# Designing a minibinder against a ribonuclease P protein

How does a small protein hold on to a surface crowded with positive charge? This site on the ribonuclease P protein component of a Rhodobiaceae bacterium mixes flexible, water-loving arginines and lysines with aromatic and aliphatic side chains. A binder has to compensate for the water it displaces while fitting the helices beneath.

Target sequence: MSSLIKQKNSLDKQQRIERVVKRSDFIRASKTKPIISRGIILQIFKRGNEENPRYGITVTKKIGNAIIRNRIKRRLRHAIKQLLPKYGKSGYDYILIATNEIHNLTWKDILEEIVNALEGTSE

The starting minibinder has 66 residues: QNYLYSAEALKAYLAAVPNPTEAEVEQMVKIRRALEKRFEKGELSNEQMGLVLEIADLIDEYRAAQ

Modelled complex:
């Protein structure tokens, strides 16, 4: 009995979740209609190519001092990187913006609010 | 191997180091880095990752106090 079909179907494309780094790409995404959730705003920009999904994180100084902002960035980074393999589309940029209500969110809450925002997008 | 960093073990670890020394913080950095890598591979639960984030907070608090 042959397992050749199994071998042919086991070719995995390793999808990586990359980071948005250029200021112009953040500005571009900021012109889209935002998706507002508790403690976060999600901006989604369709690049129109087949490159990997990318994420960006914005935590402004109004949110807190450097220690507080780093704590929030760390949580948002791990959350979006964990969720984009399931929810992310090739050729899209996903920008998360913290709002003041994020101070009231646990790690579990942050994950749930990002999922709510991602599921709230029209397909 | 994964059992060395169960949620129960991470809770016990955090309870044991409320005021970490520099040597303990260096150990925390290694633990955090290793477990973040495993989380990216899908090998940790969300509860485990929440505890890793608490370790990361302690590292930052220590460094800010230096």
């Amino acid at each position: 009995m042959s397992s050749l079909i199994k071998q042919k179907n086991s070719l995995d494309k390793q999808q990586r979740i990359e980071r948005v780094v250029k200021r112009s790409d953040f500005i571009r995404a900021s012109k889209t209609k935002p998706i507002i959730s508790r403690g976060i705003i999600l901006q989604i920009f369709k690049r129109g190519n087949e490159e990997n999904p990318r994420y960006g994180i914005t935590v402004t100084k109004k949110i807190g001092n450097a220690i507080i902002r780093n704590r929030i960035k760390r949580r948002l980074r791990h959350a979006i990187k964990q969720l984009l393999p399931k929810y992310g589309k090739s050729g899209y940029d996903y920008i998360l913006i913290a709002t003041n209500e994020i101070h009231n969110l646990t790690w579990k809450d942050i994950l749930e609010e990002i999922v709510n925002a991602l599921e709230g997008t029209s397909e | 191997q994964n059992y060395l960093y169960s949620a129960e073990a991470l809770k016990a670890y955090l309870a044991a180091v409320p005021n970490p020394t520099e040597a303990e913080v260096e150990q925390m950095v290694k633990i955090r880095r290793a477990l973040e890598k495993r989380f990216e591979k899908g090998e940790l639960s969300n509860e485990q990752m929440g505890l890793v984030l608490e370790i990361a907070d302690l590292i930052d608090e220590y460094r800010a106090a230096q």

The binder meets the target through its second and third helices. All structures and binding effects here are computed from modelled interfaces, not measured. Each variant makes one mutation in the running best and is compared with it.

1. What does D60N, an acid-to-amide swap in helix 3, do? Result: the variant is a far poorer predicted binder. Binder Asp60 forms a salt bridge with target Arg74 and a hydrogen bond to target Asn70. With asparagine, the model finds no reliable binding arrangement. The shape hardly changes, so lost charge is the likely cause.

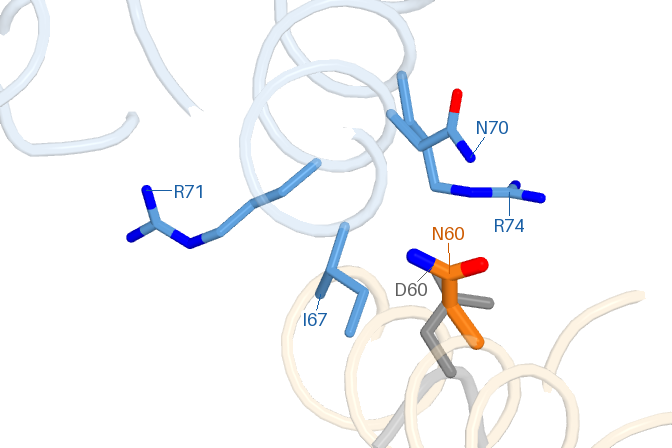
D60N beside target Ile67, Asn70, Arg71 and Arg74, with the old side chain gray, the new one orange and target residues blue. In every panel, a dashed line is a polar contact in that particular model; the description keeps to bonds found in a majority of the models.

2. How does L53I, which moves a side-chain branch in helix 3, fare? Result: it is expected to reduce affinity sharply. Binder Leu53 rests against target Arg74, Arg75 and Trp107, whereas the isoleucine variant cannot be placed with confidence. The two residues are similarly hydrophobic, which suggests that shape matters here.

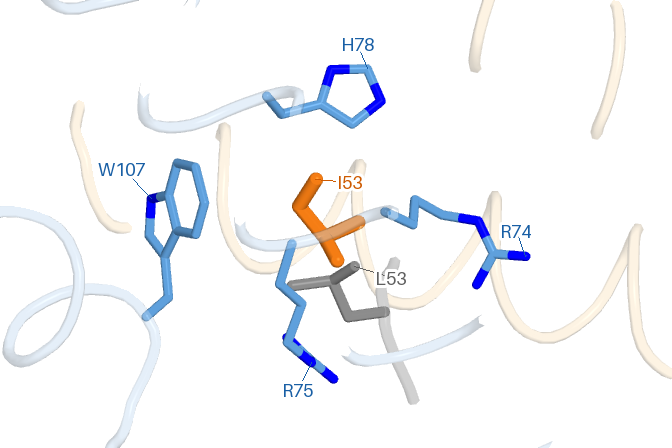
L53I with target Arg74, Arg75, His78 and Trp107.

3. What if D57E lengthens an acid in helix 3? Result: by the model, binding is much less likely. Binder Asp57 forms salt bridges with target Arg71, Arg74 and Arg75. Glutamate keeps the charge, yet no dependable complex emerges. Its extra methylene may push the carboxylate out of position among the arginines.

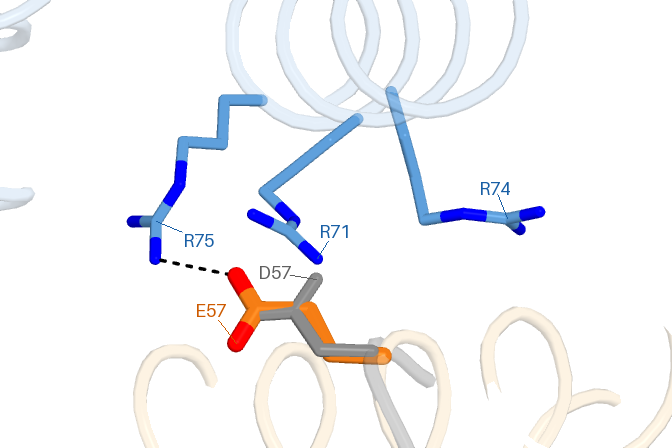
D57E with target Arg71, Arg74 and Arg75.

4. What comes of A56Q, a longer, polar side chain in helix 3? Result: this is a much poorer predicted binder. The methyl of binder Ala56 lies against target Arg74, and with glutamine the binder's placement becomes uncertain. The added bulk may crowd an arginine that also pairs with binder Asp57 and Asp60.

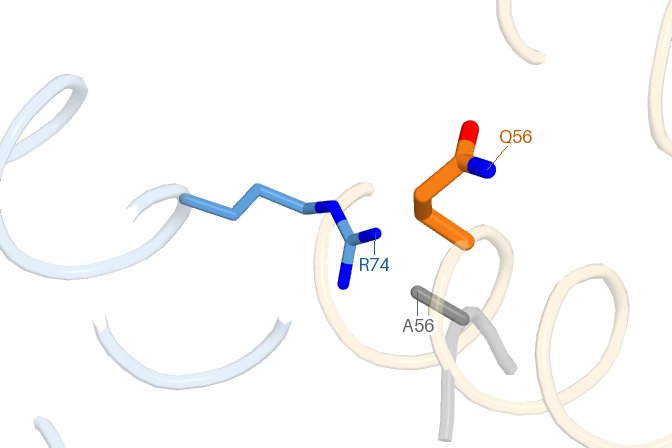
A56Q with target Arg74.

5. How does trimming helix 2 with E36A play out? Result: a large drop in affinity is expected. Binder Glu36 both lies against and hydrogen-bonds to target His78, while alanine makes no lasting contact. Binder Phe39 also loses target Trp107 and picks up Lys81, so the disturbance seems to spread.

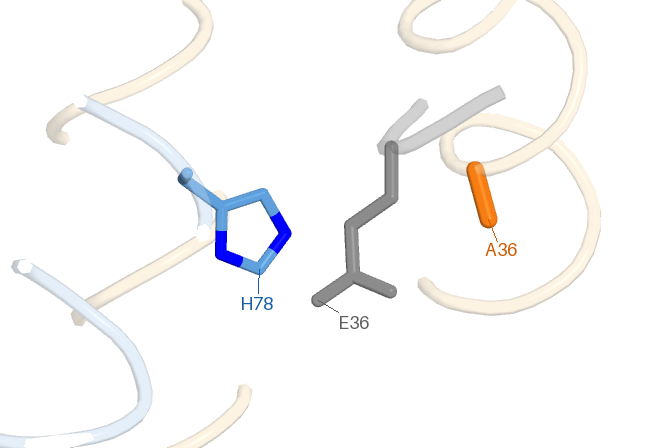
E36A with target His78.

6. What happens when D60L puts a hydrocarbon in place of a helix 3 acid? Result: the variant is less likely to bind, by the model. Binder Leu60 leans on target Ile67 and Asn70 but gives up aspartate's hydrogen bond and salt bridge. The new packing may partly offset the lost charge, which would explain why leucine costs less than asparagine.

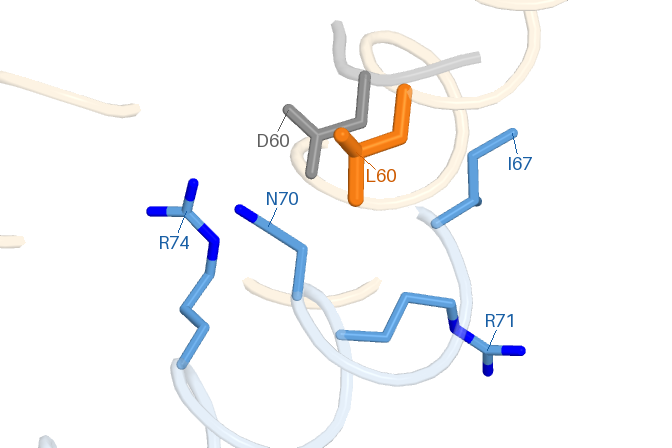
D60L with target Ile67, Asn70, Arg71 and Arg74.

7. What does F39L, aromatic to aliphatic in helix 2, change? Result: it makes a far poorer predicted binder. Binder Phe39 touches target His78, Gln82 and Trp107, but leucine only grazes His78. The hydrogen bond from binder Glu36 and the salt bridge from binder Glu40 vanish too, suggesting that the ring helps seat this helix.

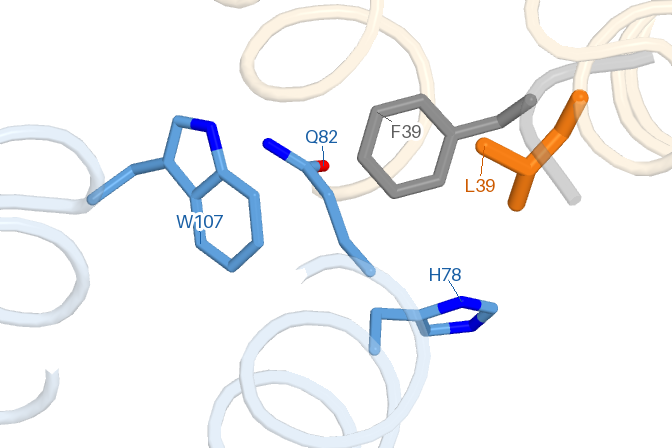
F39L with target His78, Gln82 and Trp107.

8. How does A56G, which removes a methyl from helix 3, compare? Result: it is expected to reduce affinity. Glycine retains only a trace of alanine's contact with target Arg74. It also tends to destabilize helices, and either effect could contribute.

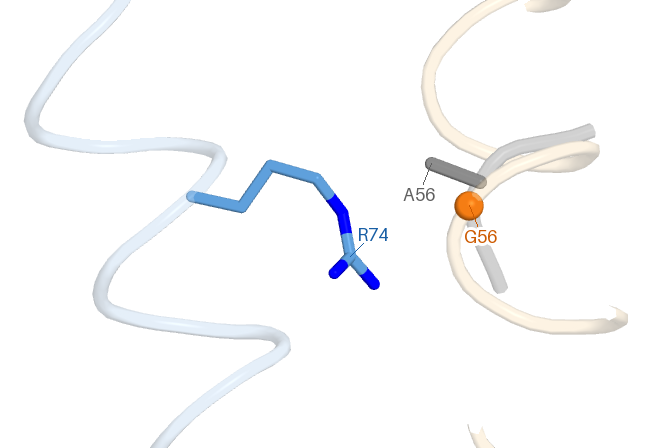
A56G with target Arg74.

9. And L53G, a glycine one turn earlier? Result: the model rates this variant far less likely to bind. No side chain remains to cover target Arg74, Arg75 and Trp107, and the binder has no convincing position on the target. Lost packing and a looser helix are both plausible causes.

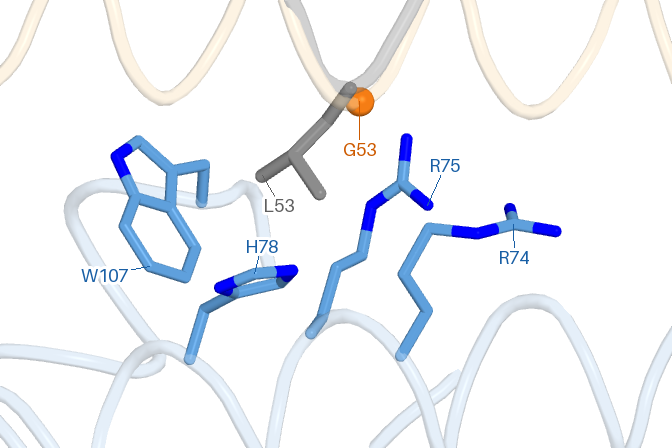
L53G, laid onto the earlier design's pose, with target Arg74, Arg75, His78 and Trp107.

10. What follows when E36Q neutralizes an acid in helix 2? Result: the variant is a poorer predicted binder. Glutamine keeps the hydrogen bond to target His78 but not the packing, and binder Phe39 again loses target Trp107. The hydrogen bond alone is apparently not enough.

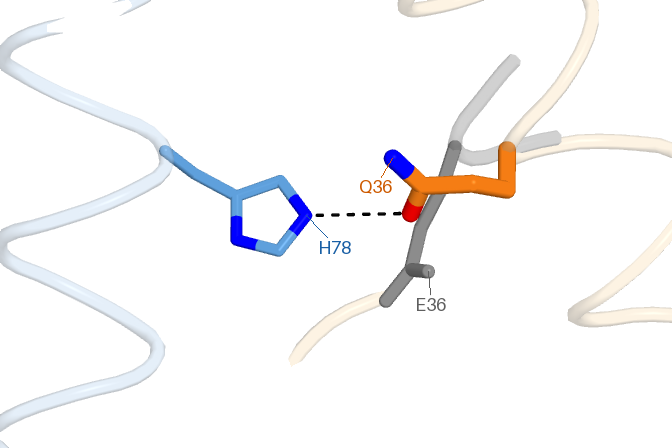
E36Q with target His78.

11. What is the effect of N46V, polar to hydrophobic in helix 3? Result: it is expected to enhance affinity, and the variant becomes the running best. Like asparagine, binder Val46 makes a backbone hydrogen bond to target Trp107 and touches target Leu111. It also reaches target Lys108. The gain plausibly comes from extra nonpolar contact, since lysine has a hydrocarbon stem beneath its charge.

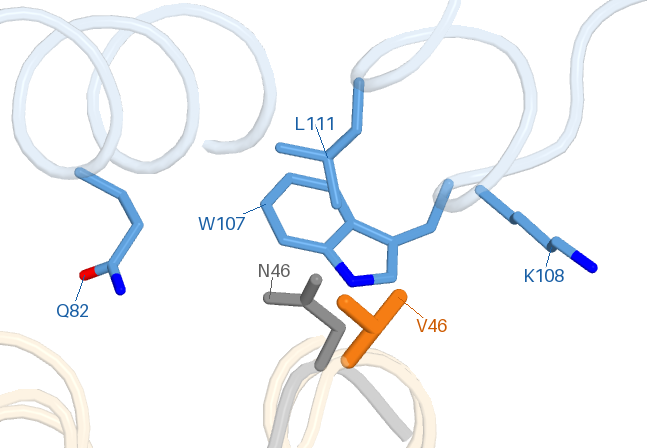
N46V with target Gln82, Trp107, Lys108 and Leu111.

12. With Val46 carried forward, how does L53A in helix 3 fare? Result: it gives a much poorer predicted binder. The model cannot settle on a bound arrangement. Alanine suits helices, so the likelier problem is the loss of leucine's reach to target Arg74, Arg75 and Trp107.

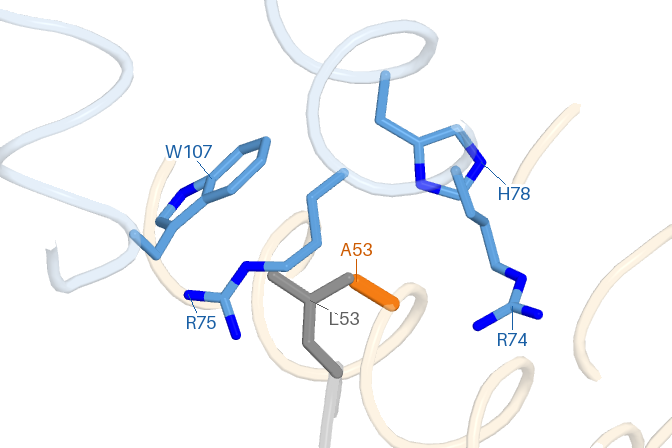
L53A with target Arg74, Arg75, His78 and Trp107.

13. What about L53M, an unbranched hydrophobic chain at the same position? Result: affinity is expected to fall steeply. Methionine keeps leucine's partners and adds target His78. Meanwhile, binder Glu36 loses its hydrogen bond to that histidine, binder Phe39 leaves target Trp107, and binder Glu40 loses its salt bridge. The longer chain may disturb the seating of helix 2.

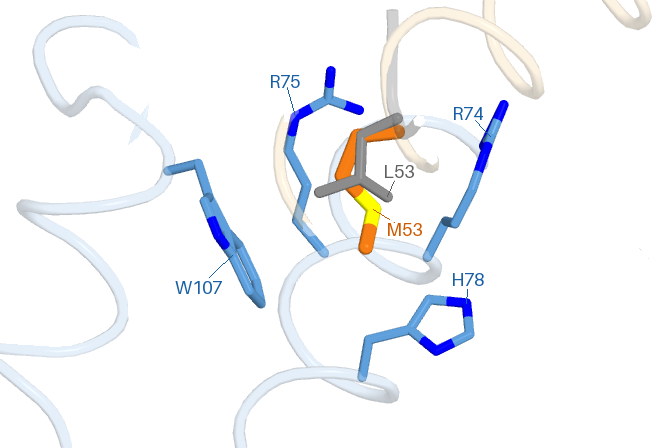
L53M with target Arg74, Arg75, His78 and Trp107.

14. Where does E36T, a short, branched residue in helix 2, lead? Result: predicted affinity is about the same, and the running best keeps Glu36. Threonine stays against target His78 without glutamate's hydrogen bond. Taken with alanine and glutamine, which both lose that packing, this suggests that close contact matters more here than charge or hydrogen bonding.

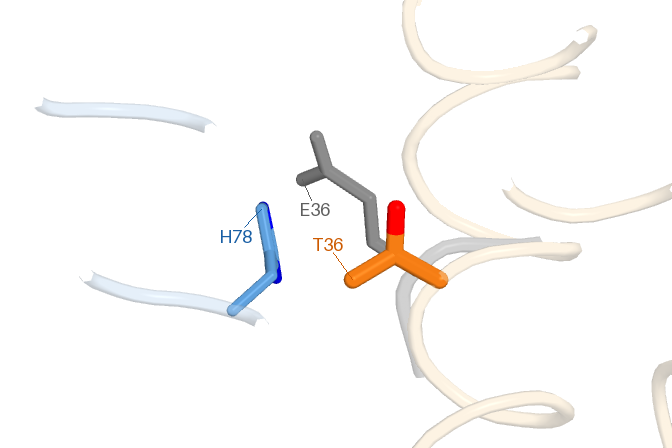
E36T with target His78.

15. How does A56I, adding hydrophobic bulk to helix 3, turn out? Result: binding is far less likely, by the model. Isoleucine touches target Arg74 as alanine does, but binder Val46 loses its backbone hydrogen bond to target Trp107, and binder Met49 parts from target His78. The larger residue may wedge the helix away.

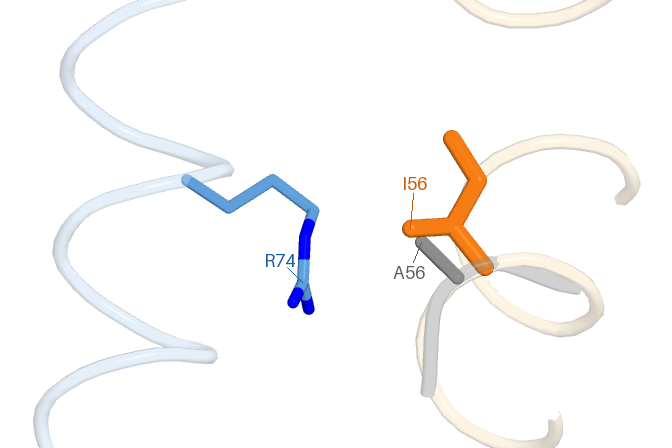
A56I with target Arg74.

16. What does E40V, acidic to nonpolar in helix 2, bring? Result: the variant is a poorer predicted binder. Binder Glu40 forms a salt bridge with target Lys81, whereas valine finds no consistent partner. Binder Leu53 gains contact with target His78, apparently too little to compensate.

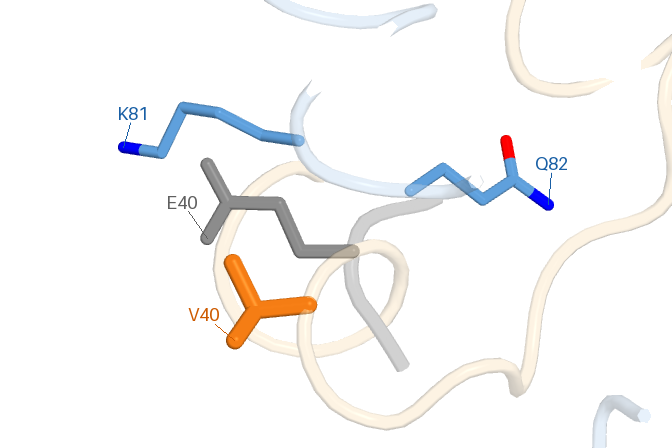
E40V with target Lys81 and Gln82.

17. What happens when F39W enlarges a ring in helix 2? Result: the variant is a better predicted binder and becomes the running best. Tryptophan keeps phenylalanine's contacts with target His78, Gln82 and Trp107, extends to Leu111 and hydrogen-bonds to the His78 backbone. Its broader face and ring NH probably both help.

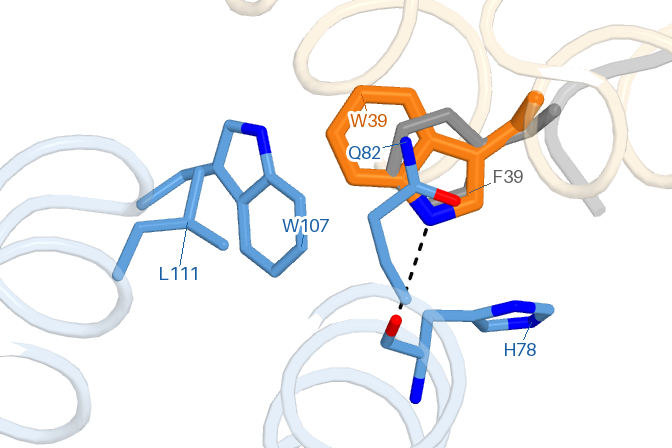
F39W with target His78, Gln82, Trp107 and Leu111.

The overall best design combines N46V and F39W. It is a far better predicted binder than the start, and its interface is modelled with confidence.

Final sequence: QNYLYSAEALKAYLAAVPNPTEAEVEQMVKIRRALEKRWEKGELSVEQMGLVLEIADLIDEYRAAQ

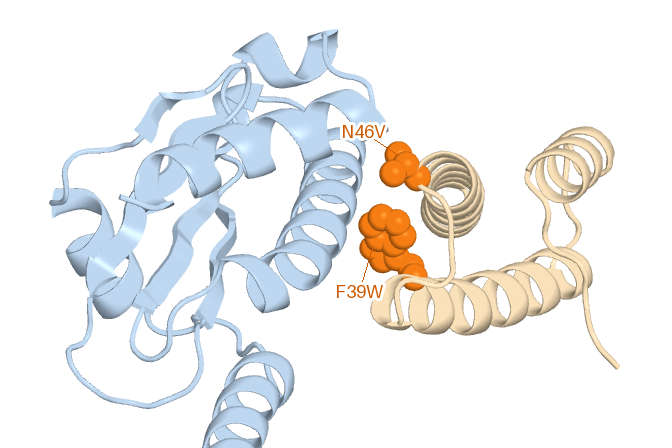
The final complex, with the target pale blue, the binder pale orange and the N46V and F39W side chains as orange spheres.

## What this target wants

Along binder helix 3, the predictions favor short acids facing the arginines: Asp57 for target Arg71, Arg74 and Arg75, and Asp60 for target Asn70 and Arg74. Beside them, fit appears strict. Leucine at binder position 53 outperforms every replacement tried, and alanine at 56 beats both smaller and larger residues.

Around target Trp107 and Leu111, the predictions favor a large aromatic with a hydrogen-bond donor, binder Trp39, and a compact hydrophobic residue, binder Val46. Binder position 36 does best with a side chain that lies against target His78, either glutamate or threonine, and position 40 with an acid for target Lys81. Binder Met49 and Ala64 also touch the target, but their preferences are untested.

The models argue against removing the charge at binder positions 40 or 60, lengthening the acid at 57, reshaping 53, adding bulk at 56, cutting 36 back to alanine, giving up the ring at 39, or placing glycine at 53 or 56.